# Tuning a minibinder against a Streptomyces thymidylate kinase

The target was thymidylate kinase from Streptomyces, an enzyme that phosphorylates dTMP to supply precursors for DNA.

Target sequence: MAWGHDEPAIARFLREVATAVEPARVTVVYVEDDPATALRRAVDREGPDWENWYLTKLAASPGTRSVHDLPSAAAHLRHETALTHRLLAATPWHVLTVNVADLDALRTAQHVRDHLAAVLGIKG

The site centered on an exposed strand edge, target residues V26 to E32. Flanking it were a helix bearing F13 to V21 and a largely hydrophobic helical face from A105 to L120. Target R41, R45 and E46 formed a charged patch nearby.

The starting binder, 65 residues long, paired its first strand with that edge and laid its helix along the hydrophobic face.

Starting sequence: KKVVVLFWPEFDYKEAVEITEKLVKLLFKDEKEKSKVKLEGKSPYGVKVIEANGYQVLIIREKEN

The predicted pose of the binder on its target:
């Protein structure tokens, strides 16, 4: 089950992160994807048996009972993303967002590295 | 000062691991620097601590069980 299922779960997760980082000046590089793109990529990689399993799992869960296809799954994930952004904005952390839609893993890592280099003063 | 790399809820675990591995290679080209990487798995989320230039980078993603 994903950690960001509802607002209390996301808030609990962010408190765990806060505990792990201790009192310090913190920058968060938040890596996100476009929900529709991410789901299409997962189905392409895993196949229709995974798609059926995923949708069945979501439909059986109280927080996602309205999910019955990939578009409604994507709509729920957009809601989770909006909740996460709002909760991050309430923290004292400086947040930099990287959207990885249409990137492969190497290009994504390069984008994250560029943000980290700027924040940490690392030259490339 | 600390940096946290935090993946979106429902971000694919396998992709997050792949991105993390590539990021470590991009950040640490010297084997001596790589020896500063340590793993802390005390929570239900995977936490990898990387030290660079006196800063700590925490990479946090839900563990795959």
């Amino acid at each position: 089950m994903a950690w960001g299922h509802d607002e209390p779960a996301i808030a609990r997760f962010l408190r765990e992160v806060a505990t792990a980082v201790e009192p310090a000046r913190v920058t968060v590089v938040y890596v996100e994807d476009d929900p529709a793109t991410a789901l299409r990529r997962a189905v392409d990689r895993e196949g229709p048996d995974w798609e059926n399993w995923y949708l069945t799992k979501l439909a059986a869960s109280p927080g996602t009972r309205s999910v019955h296809d990939l578009p409604s799954a994507a709509a729920h994930l957009r809601h989770e993303t909006a909740l996460t952004h709002r909760l991050l904005a309430a923290t004292p952390w400086h947040v930099l967002t990287v959207n990885v839609a249409d990137l492969d893993a190497l290009r994504t890592a390069q984008h994250v590295r560029d943000h980290l280099a700027a924040v940490l003063g690392i030259k490339g | 000062k600390k940096v946290v790399v935090l993946f979106w809820p429902e971000f694919d675990y396998k992709e997050a691991v792949e991105i993390t591995e590539k990021l470590v290679k991009l950040l640490f080209k010297d084997e001596k620097e790589k020896s500063k990487v340590k793993l802390e798995g005390k929570s239900p989320y995977g936490v990898k601590v990387i030290e660079a230039n006196g800063y700590q980078v925490l990479i946090i993603r839900e563990k795959e069980n």

All structures and binding effects described here were computed, not measured. Every swap was made in the binder, and each round was compared with the best design so far, the working design.

## Round 1: K2R + E18D + L26F

Binder K2 hydrogen-bonded to the target backbone and lay against V21 and A24. On the binder helix, E18 touched target A105, and L26 met target A109, Q110 and R113.

The combination was predicted to be deleterious and was dropped. No reliable binding pose emerged, so the cause remained unclear.

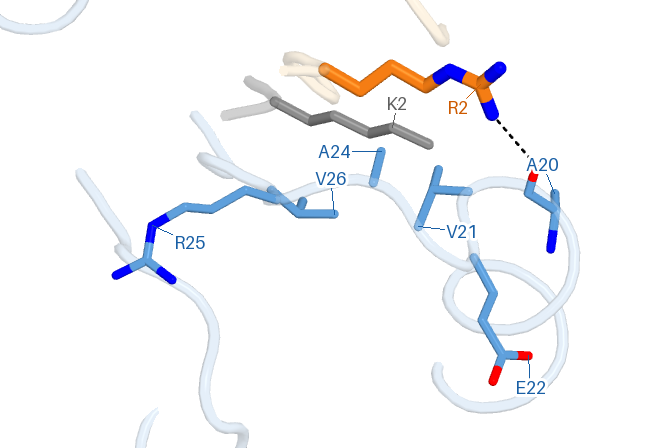
K2R near target V21, A24 and R25, with the old side chain gray, the new one orange and target residues blue. Here and below, any dashes link polar atoms that lie close in one sampled model; some don't hold up in repeat predictions, and the text doesn't count them.

## Round 2: F7Y + L26A + S43K

F7, on the binder's first strand, rested on target V31. L26 covered target A109, Q110 and R113, while loop residue S43 only grazed target E16.

These swaps were also predicted to be deleterious. The binder could not be placed with confidence, leaving no contacts to interpret.

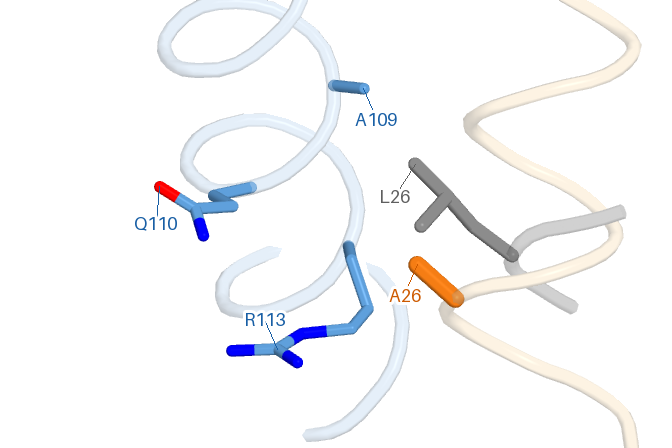
L26A beside target A109, Q110 and R113.

## Round 3: L6K + L27F

Binder L6 paired with the target backbone at V29 and V31, its side chain against F13 and Y30. Helix residue L27 touched target L116.

The prediction was deleterious, so the starting design stayed. The pose was again uncertain. Burying lysine among aromatic rings may have been costly, although L27F could also have contributed.

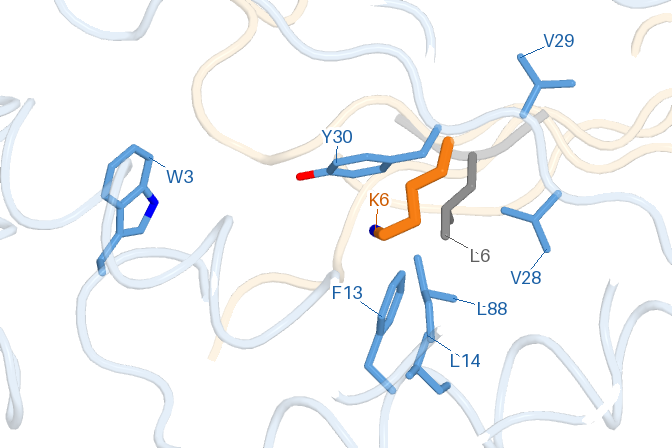
L6K among target F13, V28, V29 and Y30.

## Round 4: W8G + K22L + Y55K

W8, just past the binder's first strand, contacted target Y30, E32, D33, P35, A38 and L77. Helix residue K22 touched target A105 and L106, and Y55, on the third strand, touched target L120.

This set was predicted to be strongly beneficial and became the working design. The pose shifted. G8 kept the backbone hydrogen bond to target V31, L22 kept its predecessor's partners, and K55 now lay on target F13. Binder E10 gained a hydrogen bond to the target D33 backbone and left the like-charged E80.

Removing tryptophan may have let the loop settle, and leucine suits a nonpolar patch, but no swap was tested alone.

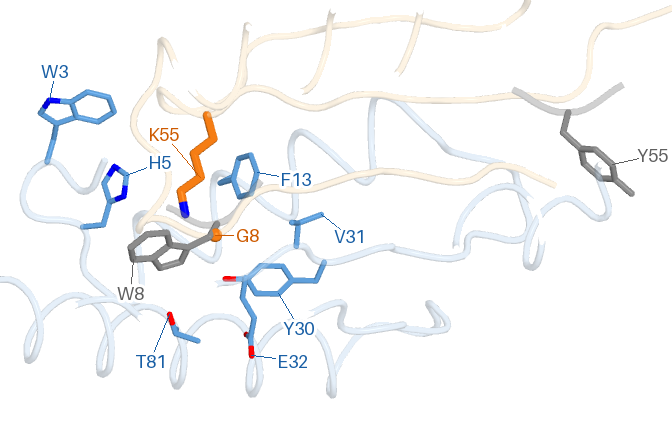
W8G and Y55K with target F13, Y30, V31 and E32.

## Round 5: P9A + L23A

Binder loop residue P9 sat against target L77 and E80. Helix residue L23 reached target A109, V112, R113 and L116.

The pair was predicted to be strongly deleterious and was discarded. The binder moved, A9 merely brushed target Y30 and V31, and A23 reached only target A109 and V112. Lost hydrophobic packing, a more flexible loop, or both could account for this.

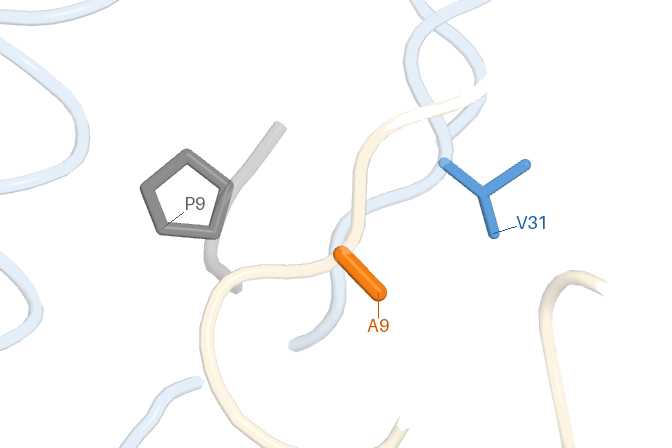
P9A near target V31, with the old binder overlaid on the new pose.

## Round 6: L6A + E10F + L23K

Binder L6 now touched target F13 and V28. E10 lay against target E32, D33 and A38, bonding to the D33 backbone, and L23 occupied the patch around target V112 and L116.

A strongly deleterious effect was predicted, with no dependable pose. Shrinking one hydrophobic anchor, putting charge on another and removing a polar loop residue were all plausible causes.

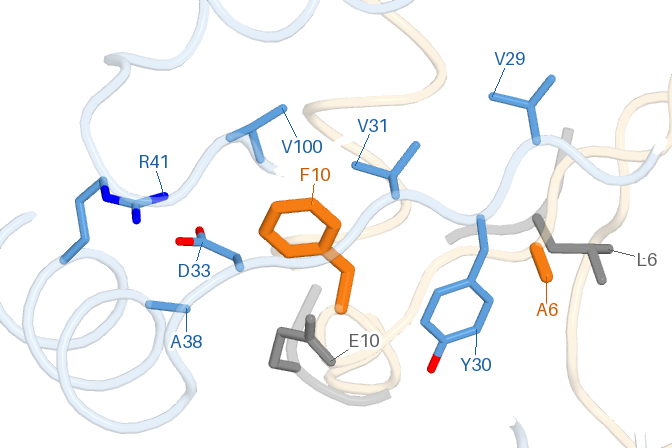
E10F and L6A near target V29, Y30, V31, D33 and A38.

## Round 7: D12Q + L23F

Binder loop residue D12 formed a salt bridge with target R45 but sat near the like-charged E46. L23 contacted target A109, V112, R113 and L116.

The swaps were predicted to be neutral and were not kept. Q12 hydrogen-bonded to both R45 and E46 of the target, perhaps offsetting the lost salt bridge. F23 retained leucine's partners, suggesting room for another large hydrophobic side chain.

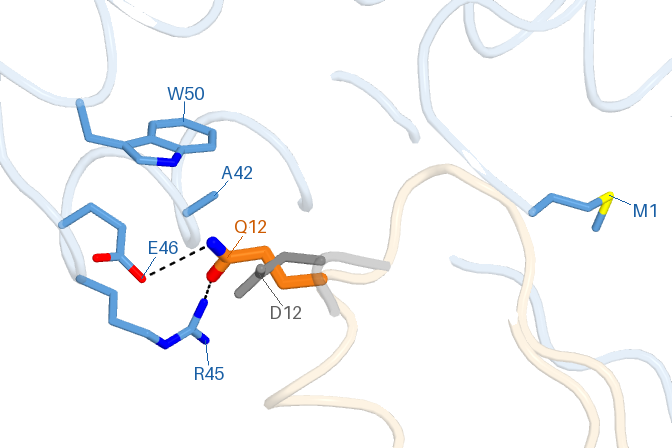
D12Q beside target A42, R45 and E46.

## Round 8: E15D + E18Q + I50L

On the binder helix, E15 formed salt bridges with target R41 and R45, and E18 touched target A105. I50, on the second strand, skimmed target A20.

The predicted effect was neutral, leaving the working design unchanged. D15 preserved the salt bridges, Q18 still touched target A105, and L50 had no lasting contact. Charge probably mattered more than length at position 15.

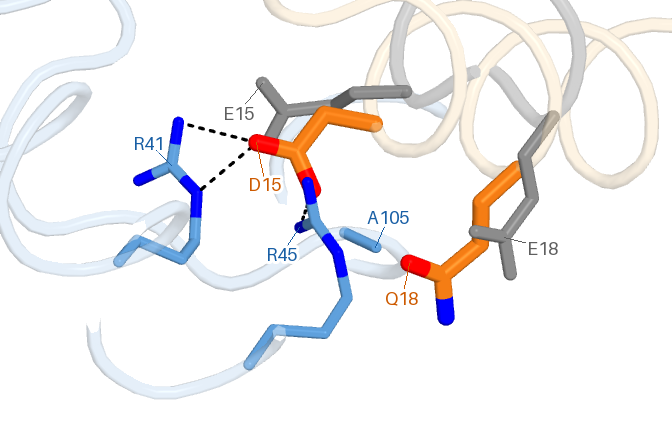
E15D and E18Q with target R41, R45 and A105.

## Round 9: F7E + E18K + G54D

Binder F7 leaned on target V31 and E18 on target A105. Loop residue G54 had no consistent partner.

This set, too, was predicted to be neutral and was set aside. E7 hardly reached the target, K18 stayed on target A105, and D54 remained free. Apparently neither the ring at position 7 nor the charge at position 18 was essential.

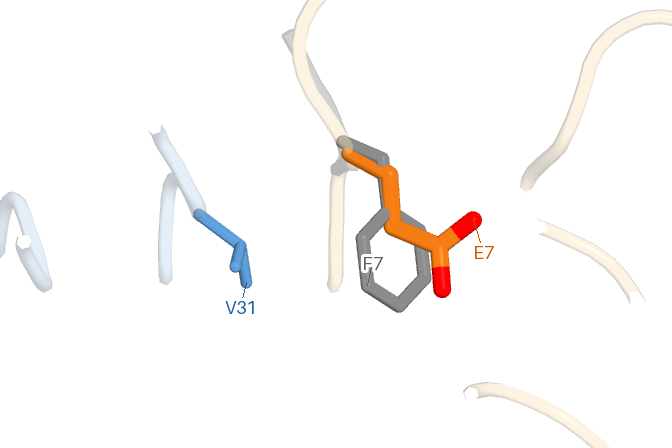
F7E next to target V31.

## Round 10: P9I + E10L

Binder P9 contacted target L77 and E80, while E10 held its hydrogen bond to the target D33 backbone.

The change was predicted to be deleterious and was rejected. I9 kept only target E80. L10 spread over target D33, D34, P35, A38 and L77 but lacked the hydrogen bond. The added nonpolar contact seemingly could not replace that bond, proline's rigidity, or both.

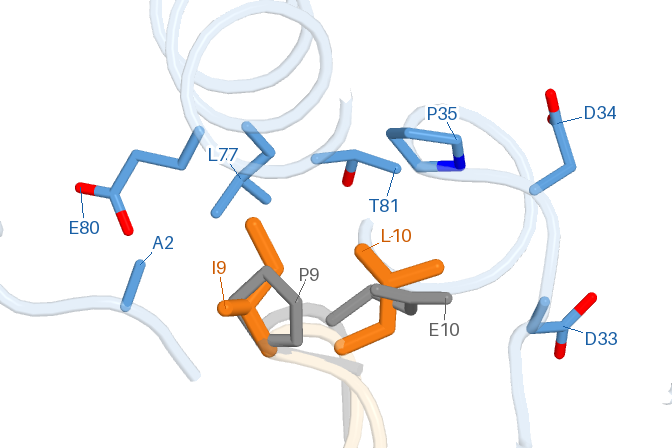
E10L and P9I near target D33, P35, L77 and E80.

## Round 11: F7Y + F11Y

Binder F7 touched target V31, and loop residue F11 nestled against target V31, E32, D33 and V100.

Adding these hydroxyls was predicted to be neutral, and neither was retained. Y7 stayed on target V31, while Y11 lost target V100 but kept the other packing partners. The rings likely served much as before.

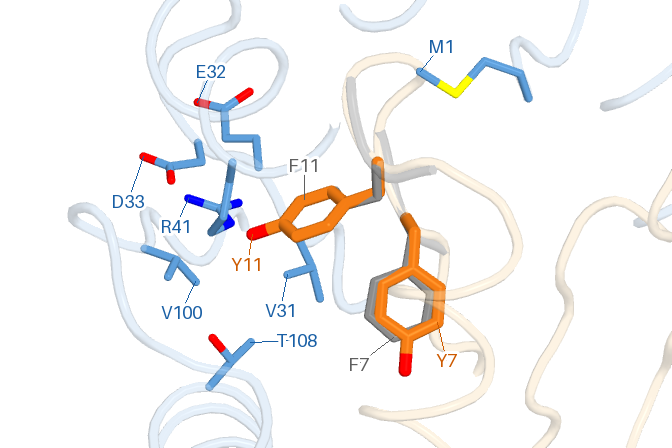
F11Y and F7Y around target V31, E32, D33 and V100.

## Round 12: D30E + K34A + A52I

Binder helix residues D30 and K34 had no persistent target contacts. A52, on the second strand, touched target F13 and E16.

The trio was predicted to be beneficial and was carried forward. None of the new residues held a consistent contact in this round, so the interface did not explain the gain. Better folding was one possibility, since glutamate and alanine favor helices and isoleucine favors strands.

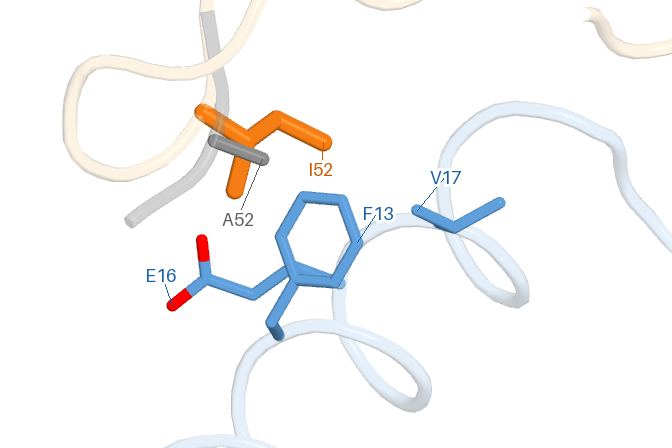
A52I beside target F13, E16 and V17.

## Round 13: K29E + R61Y

Neither K29, on the binder helix, nor R61, on its third strand, engaged the target steadily.

Predicted to be beneficial, this pair joined the working design. The new residues also stayed clear of the target, but binder Y45 gained packing and a hydrogen bond to the backbone at target L120, and binder L23 gained contact with target A109. The effect was probably indirect.

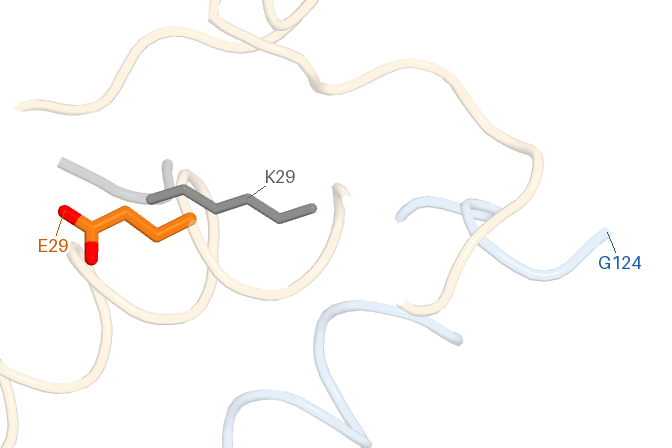
K29E with target G124.

## Round 14: L26I + S43K + Y45R

Binder L26 lay on target A109, Q110 and R113, and S43 had no regular partner. Y45, on the second strand, touched target L120 and I122 and bonded to the L120 backbone.

The outcome was predicted to be neutral, so nothing was kept. I26 matched leucine's contacts, and K43 remained free. R45 of the binder kept the packing without the hydrogen bond, suggesting that bond was dispensable.

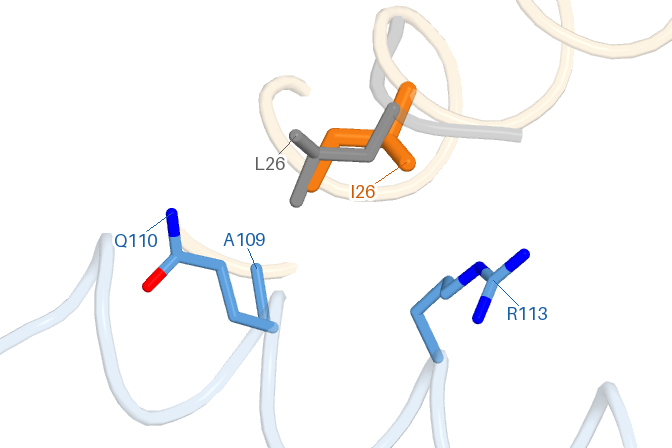
L26I against target A109, Q110 and R113.

## Round 15: V17K + L26I

Binder helix residue V17 made no lasting target contact, whereas L26 touched target A109, Q110 and R113.

Again the prediction was neutral, and the working design stood. K17 stayed off the interface and I26 preserved the packing, which probably explained the tolerance.

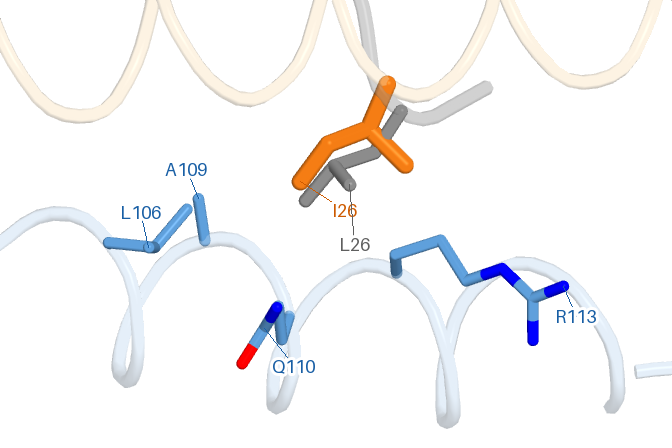
L26I with target L106, A109, Q110 and R113.

## Round 16: F7Y + L26A + V37A

Binder F7 rested on target V31, and L26 on target A109, Q110 and R113. Loop residue V37 had no stable partner.

These swaps were predicted to be neutral and were not adopted. Y7 kept target V31, A26 kept only target R113, and A37 stayed free. F7Y and L26A had both been in the deleterious set of round 2, so their effect may have depended on the surrounding sequence.

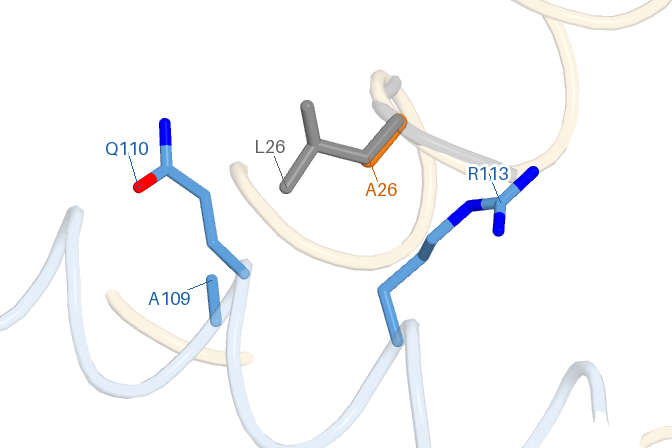
L26A near target A109, Q110 and R113.

## The best design

The best design came from round 13 and carried W8G + K22L + K29E + D30E + K34A + A52I + Y55K + R61Y. It was predicted to bind far better than the start, with a confidently modelled interface. That model also showed contacts not evident in round 12: binder E30 formed a salt bridge with target R113, and I52 lay on target F13, E16 and V17.

Final sequence: KKVVVLFGPEFDYKEAVEITELLVKLLFEEEKEASKVKLEGKSPYGVKVIEINGKQVLIIYEKEN

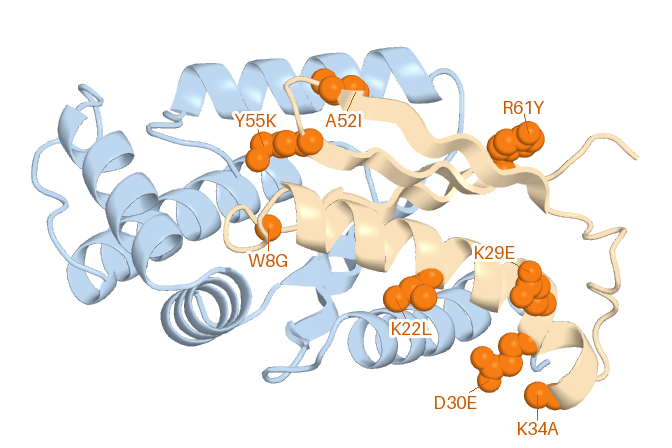
The final complex, with the target pale blue, the binder pale orange and side chains that differ from the start as orange spheres.

## What this target wants

The predictions favored a binder strand, positions 2 to 8, pairing with the target backbone from R25 to V31, with leucine at 6 against target F13 and V28. In the following loop they favored glycine at 8, proline at 9, glutamate at 10 and an aromatic ring at 11.

On the binder helix, they favored an acid at 15 facing target R41 and R45, and hydrophobic residues at 19, 22, 23 and 27 along target A105 to L116. Position 23 accepted leucine or phenylalanine. Binder I52 and K55 covered target F13, while positions 7, 18 and 26 tolerated variation in the improved designs.

The predictions argued against alanine or lysine at 6 and 23, replacing proline at 9, and hydrophobic residues at 10. Because swaps always came in groups, each of these preferences remained an inference.